# Substitutions in a minibinder against the toxin RelE

The target was the addiction module toxin RelE from the DPANN group.

Target sequence: MEYKIRFTPFFEKQLKKLKRKDKNLFDRLTKKLKEIRQNPEHYKPLRNVLKGNRRAHLDPFIIIFDVKEDLIAVHYVKNHDKSY

Starting minibinder: MDLSLSEVQSLMDRMVKAGKSKEEIKRILKSLLSEEDWRSFVEDGLFEFLIDYLRSFGFGEDDLKEIFKQ

In silico complex, binder last:
Amino acid sequence: MEYKIRFTPFFEKQLKKLKRKDKNLFDRLTKKLKEIRQNPEHYKPLRNVLKGNRRAHLDPFIIIFDVKEDLIAVHYVKNHDKSY
Amino acid sequence: MDLSLSEVQSLMDRMVKAGKSKEEIKRILKSLLSEEDWRSFVEDGLFEFLIDYLRSFGFGEDDLKEIFKQ
């Protein structure tokens, strides 16, 4: 199954800011997004306040996204220690 | 004037929900996306995600060339 990856406006702003501040981390983040698109169900669904959402790790961030049918919606990144 | 990636993705979703054909969507995107818009996506490092999104709807290389007027 080929997945679509969509960004929220908030996440798009985070990406643009990151590119200006840390190009290396931006490149690592965009590479991780491609990995997520290839197999989003590899990442386990969360069970607490973010029920239904999934997380992927990219130190120092976690990436919060969901999967509905063939659509991946990337919502935002957070620092790993503040993930909710 | 300046379309964001998320705005283009939203427009795509709405056109698909409205039942527009792939050919009609292609014509609309070709008309809507200026050279300034897709250059902006390249400069922001987001162009690949736009391309991948379009490919997920079944647009091939010839469709993409037509949309972006290379």
């Amino acid at each position: 199954m080929e997945y679509k990856i969509r960004f929220t406006p908030f996440f798009e702003k985070q990406l643009k800011k990151l590119k200006r501040k840390d190009k290396n981390l931006f490149d690592r983040l965009t590479k991780k997004l491609k990995e997520i698109r290839q197999n989003p169900e590899h990442y386990k669904p969360l069970r607490n306040v973010l029920k239904g959402n999934r997380r992927a790790h990219l130190d120092p961030f976690i990436i919060i996204f969901d999967v509905k049918e063939d659509l991946i919606a990337v919502h935002y990144v957070k620092n790993h220690d503040k993930s909710y | 004037m300046d379309l964001s990636l998320s705005e283009v993705q939203s427009l795509m979703d709405r056109m698909v929900k409205a039942g527009k054909s792939k050919e009609e969507i292609k014509r609309i995107l070709k008309s809507l996306l200026s050279e300034e818009d897709w250059r902006s996506f390249v400069e922001d490092g987001l162009f690949e995600f736009l391309i991948d999104y379009l490919r997920s709807f079944g647009f091939g290389e010839d469709d993409l060339k037509e949309i972006f007027k290379q």

All structures and binding effects described here were predicted by computation, and none was measured experimentally.

## 1. L5Y/L46R

In the starting design, which served as the initial baseline, L5 in helix 1 lay against target F7 and made a backbone hydrogen bond to target E12. L46 in helix 4 rested on the same glutamate.

The candidate was a far poorer predicted binder, with no reliable bound arrangement. A bulkier ring and a new charge may have fitted badly where compact hydrophobic side chains had been, although their effects could not be separated.

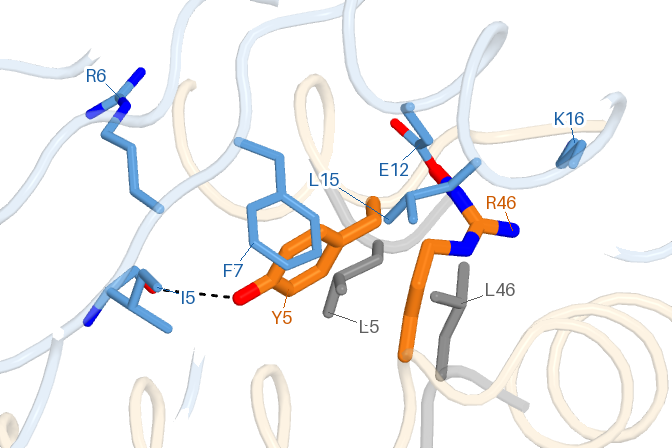
L5Y/L46R near target F7 and E12, with old side chains in gray, new ones in orange and target residues in blue. In every panel, a dashed line is a polar contact in that particular model; the text follows the consensus of the predictions, so the two can differ.

## 2. D13E/G45V/Y53P

Binder D13 in helix 1 formed a salt bridge with target R6, loop residue G45 grazed target K19 and F26, and Y53 in helix 4 covered target K4, I5 and R6.

These substitutions were expected to reduce affinity greatly, and the complex could not be modelled with confidence. Proline was a likely culprit because it disrupts helical hydrogen bonding and here also replaced a broad contact surface.

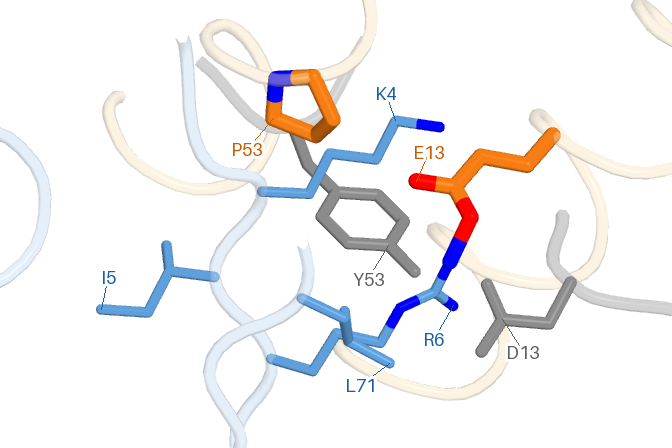
Y53P and D13E beside target K4, I5, R6 and L71.

## 3. Q9D/D44Y

Q9 in binder helix 1 hydrogen-bonded to the backbone of target strand residues I5 and F7 while leaning on R6 between them. D44 in helix 3 paired with target K16.

The pair was predicted to be strongly deleterious, leaving no dependable binding mode. Aspartate is shorter than glutamine and lacks its side-chain hydrogen-bond donor, while tyrosine cannot form a salt bridge, so either substitution could have contributed.

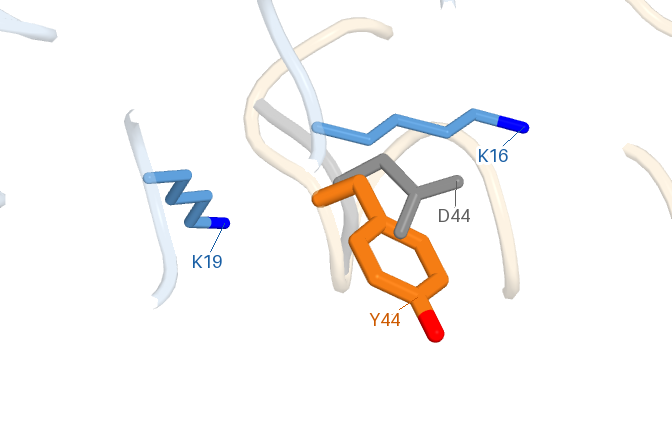
D44Y laid onto the earlier design's pose, near target K16 and K19.

## 4. F57Y/F59I

Binder F57 in helix 4 lay against target K4, whereas loop residue F59 had no persistent target contact.

The candidate was a better predicted binder and became the baseline. Y57 still rested on target K4, and I59 made no lasting contact, so the contacts did not explain the gain.

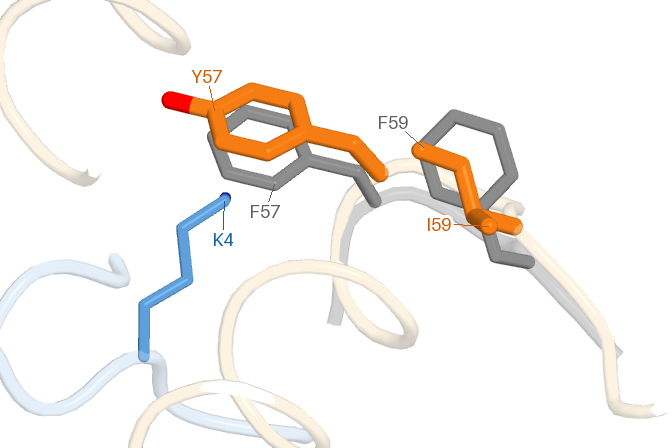
F57Y/F59I shown with target K4.

## 5. Q9N/E48V

Binder Q9 held the backbone of the target strand, and E48 in helix 4 formed a salt bridge with target K34.

The substitutions were expected to reduce affinity and were not kept. N9 only brushed target R6, and V48 scarcely reached target K34. Binder S4, D44 and F49 gained contacts with target E12, K19 and K34, respectively, while binder L46, F49 and Y57 lost packing against target E12, T30 and K4. Asparagine retains an amide but was probably too short to reach the strand.

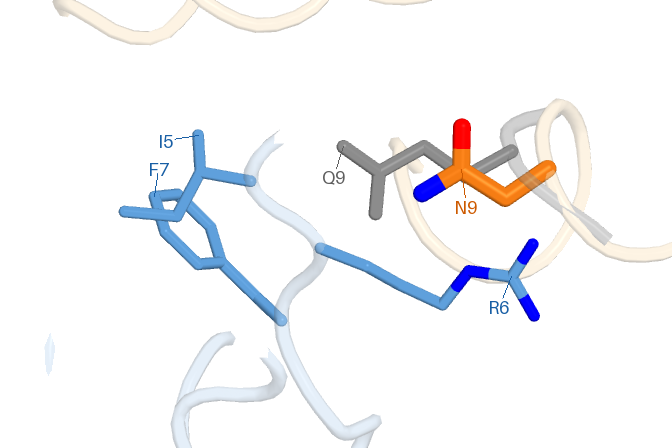
Q9N beside target I5, R6 and F7.

## 6. Q9Y/Y53M

Both binder positions faced the same target strand, with Q9 bonding to its backbone and Y53 lying across K4, I5 and R6.

Predicted binding was far poorer, and no convincing complex emerged. Tyrosine probably could not reproduce the amide's bonding geometry, and flexible methionine may have been a poor replacement for a flat ring.

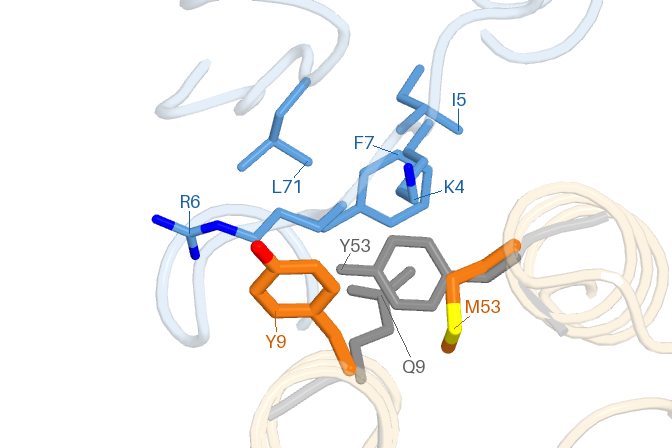
Q9Y/Y53M with target K4, I5, R6, F7 and L71.

## 7. S10D/E48Q/E61D

In the baseline, S10 in helix 1 hydrogen-bonded to target R6, and E48 paired with target K34. E61 in helix 5 had no regular partner on the target.

This combination was predicted to be beneficial and was carried forward. D10 formed a salt bridge with target R6, whereas neither Q48 nor D61 steadily engaged the target. Binder S6 added a backbone hydrogen bond to target R6, and Y53 reached target L71. Another carboxylate beside the arginine plausibly outweighed the lost lysine pairing, though S10D was not tested alone.

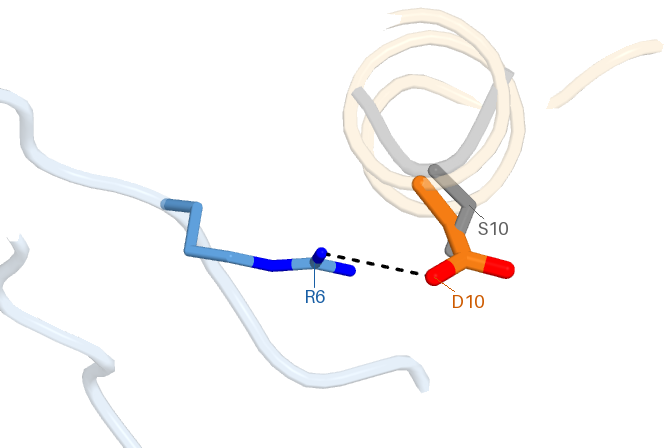
S10D next to target R6.

## 8. E43Y/L46N

Binder E43 in helix 3 made a backbone hydrogen bond to target K19, and L46 sat against target E12.

A large loss of affinity was expected, and the binder could not be placed reliably. Polar asparagine may have given up useful leucine packing, but the added bulk at position 43 could also have interfered.

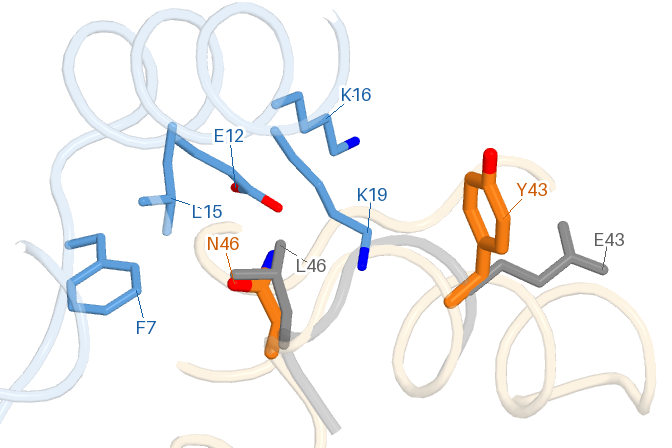
E43Y/L46N near target E12, L15, K16 and K19.

## 9. S6Q/E43D

S6 in binder helix 1 nestled against target P9, hydrogen-bonded through its side chain to target E12, and made backbone bonds to target R6 and E12. Binder E43 contacted target K19 through its backbone.

The candidate was a much poorer predicted binder. D43 preserved its contact, while Q6 kept only the P9 packing and the backbone bond to E12. This suggested that serine's small hydroxyl suited the site better than a long amide, although E43D could have shared responsibility.

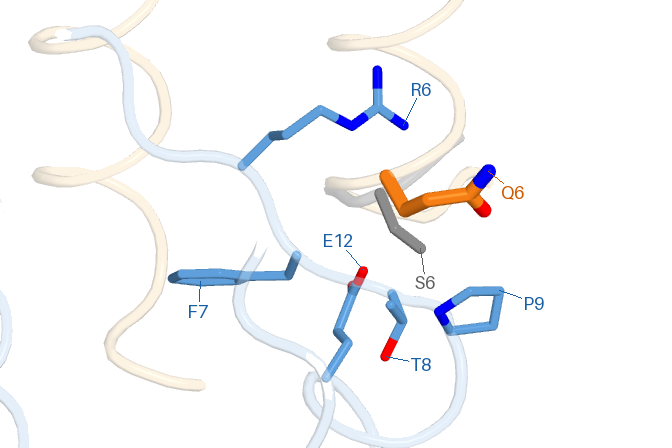
S6Q among target R6, F7, T8, P9 and E12.

## 10. D13N/L46E/S56T

Binder D13 paired with target R6, L46 adjoined target E12, and S56 in helix 4 touched target K4.

Together the substitutions were predicted to be highly deleterious, and no trustworthy interface was obtained. E46 may have repelled target E12, while N13 removed a charge that had complemented the arginine. The part played by T56 was unclear.

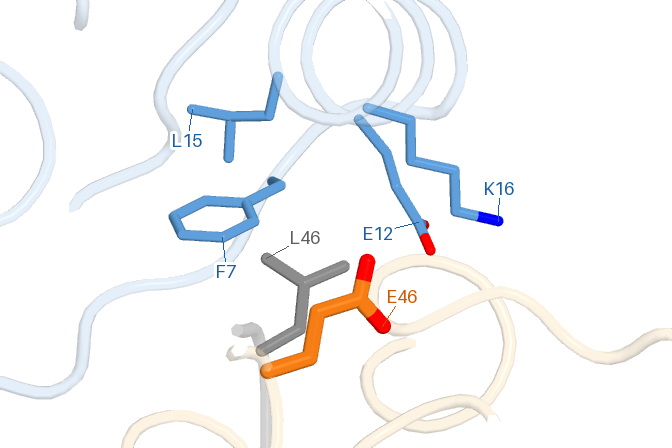
L46E superimposed on the earlier design's pose, with target F7, E12, L15 and K16.

## 11. D2N/D37S

Neither binder D2, in the N-terminal loop, nor D37, in helix 3, made a sustained target contact.

Replacing them was expected to enhance affinity, and the candidate became the baseline. N2 and S37 likewise stayed out of steady contact, and binder S6 lost its backbone bond to target R6. The interface offered no evident reason for the improvement.

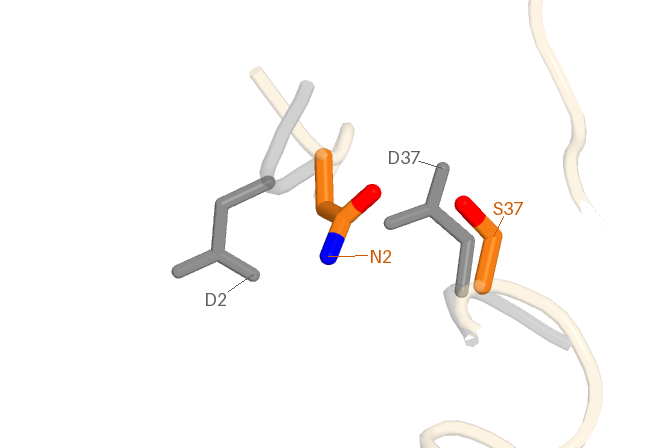
D2N/D37S, with no target residue close enough to be drawn.

## 12. W38K/Q48D

W38 in binder helix 3 had no stable contact with the target, and Q48 only skimmed target K34.

The result was a better predicted binder, and both substitutions entered the baseline. D48 restored a salt bridge to target K34, while K38 found no lasting target partner. Charge pairing was the simplest explanation, though an indirect benefit from W38K remained possible.

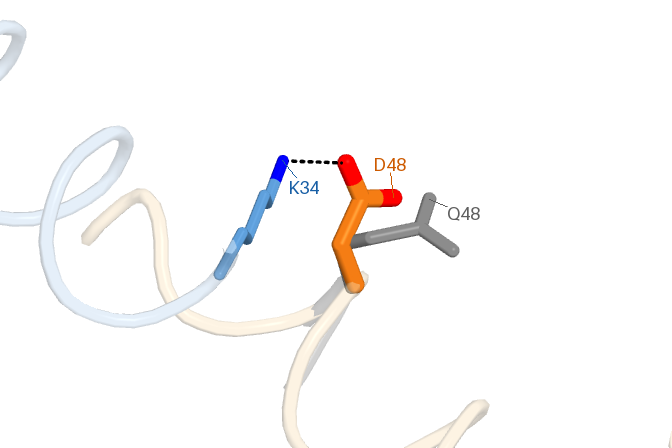
Q48D beside target K34.

## 13. L5I/Q9A/D48S

Binder L5 contacted target F7 and E12, Q9 bonded to the target strand, and D48 paired with target K34.

The candidate was expected to lose much of its affinity, and its bound position was uncertain. Alanine cannot make glutamine's side-chain hydrogen bonds, a plausible cause given the earlier substitutions at position 9. Branching at position 5 and the missing charge at 48 may have added to the cost.

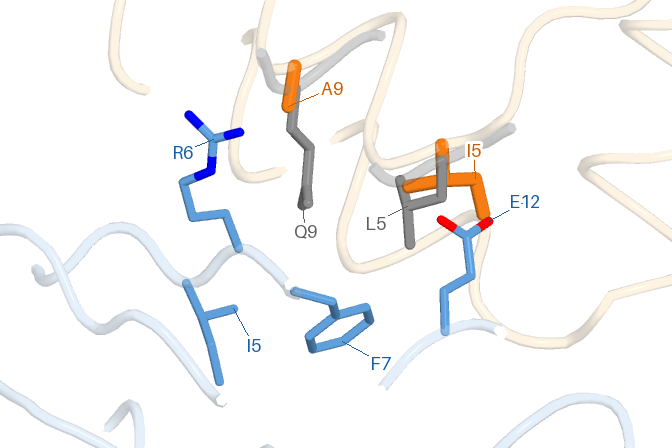
Q9A and L5I near target I5, R6, F7 and E12.

## 14. S4K/D44R/G45Q

Binder loop residues S4 and G45 made glancing contacts, the former with target E12 and K16 and the latter with target K19 and F26. D44 lay against target K16 in a salt bridge.

The set was predicted to be strongly deleterious. K4 remained peripheral, R44 lost steady target contact, and L46 no longer rested on target E12. Q45 hydrogen-bonded to target D27 and touched target T30, while binder E43 gained a salt bridge with target K19 and packing against K19 and F26. Charge reversal opposite K16 and loss of the flexible glycine may have shifted this region at a cost the new contacts could not repay.

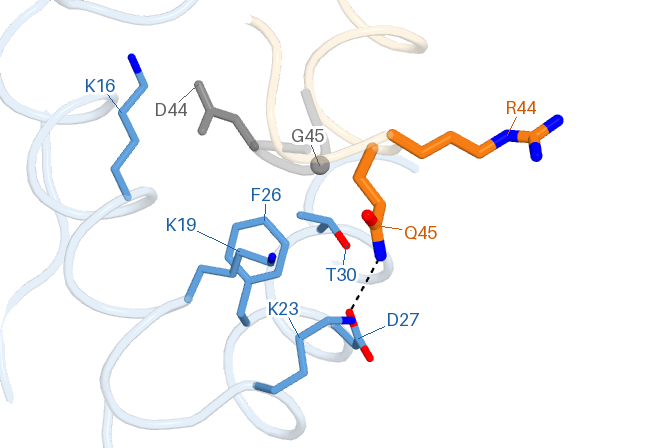
D44R and G45Q with target K16, K19, F26, D27 and T30.

## 15. Q9F/K20M/F49Y

Binder Q9 bonded to the target strand, and loop residue K20 had no consistent target contact. F49 in helix 4 sat among target F7, T30, L33 and K34.

This was a far poorer predicted binder. F9 lay on target R6 and F7 without the backbone hydrogen bonds, and M20 remained unengaged. Y49 gained a hydrogen bond to target T30 but lost the packing against K34. The missing strand bonds again seemed a likely cause, so tyrosine at 49 could not be judged separately.

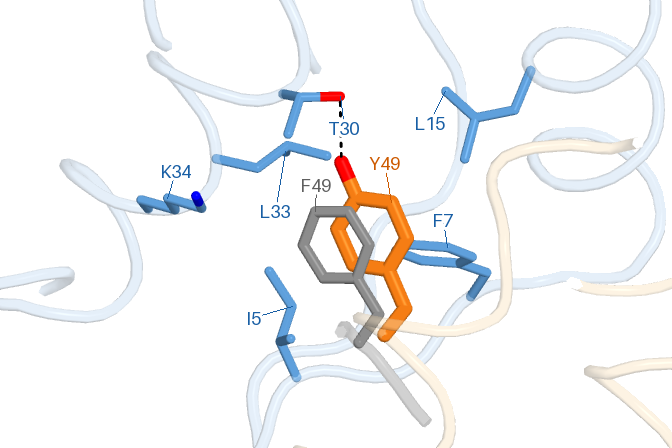
F49Y among target F7, T30, L33 and K34.

## 16. L5T/D48Y

Binder L5 touched target F7 and made a backbone bond to target E12, while D48 formed its salt bridge with target K34.

The substitutions were predicted to be roughly neutral, and the baseline stood. T5 kept the leucine's contacts, and Y48 lay along target K34. Binder S4 gained a hydrogen bond to target E12, S6 exchanged packing on target P9 for F7, and L46 reached target F26. These contacts may have offset the lost charge pair.

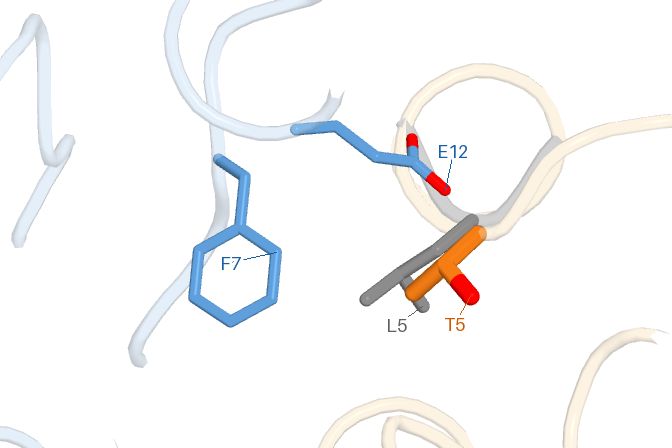
L5T beside target F7 and E12.

## The resulting design

Candidate 12 was the best overall and a far better predicted binder than the starting design. It carried D2N/S10D/D37S/W38K/E48D/F57Y/F59I/E61D.

Final sequence: MNLSLSEVQDLMDRMVKAGKSKEEIKRILKSLLSEESKRSFVEDGLFDFLIDYLRSYGIGDDDLKEIFKQ

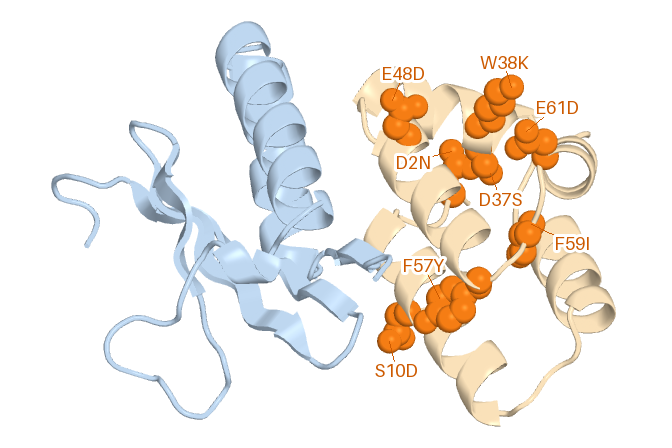
The final complex, with the target in pale blue, the binder in pale orange and side chains that differ from the start as orange spheres.

## What the predictions favored

Along the target strand, the predictions favored glutamine at binder position 9, bonded to the backbone of target I5 and F7. Every candidate that replaced it fared worse, although each also carried other substitutions. Aspartates at binder positions 10 and 13 complemented target R6, while binder Y53 spanned target K4, I5, R6 and L71, with S56 and Y57 also meeting K4.

Toward the target helices, the preferred design placed small, polar S6 and hydrophobic L46 against target E12, and aromatic F49 among target F7, T30, L33 and K34. Acidic binder residues 44 and 48 paired with target K16 and K34, and the backbone of E43 bonded to target K19. Positions 5 and 48 allowed some latitude, accepting threonine and tyrosine together.

The predictions argued against proline in helix 4, polar or charged residues at 46, a long side chain at 6, replacement of G45 and loss of the negative charge at 44. Each of these cautions was inferred from combined substitutions.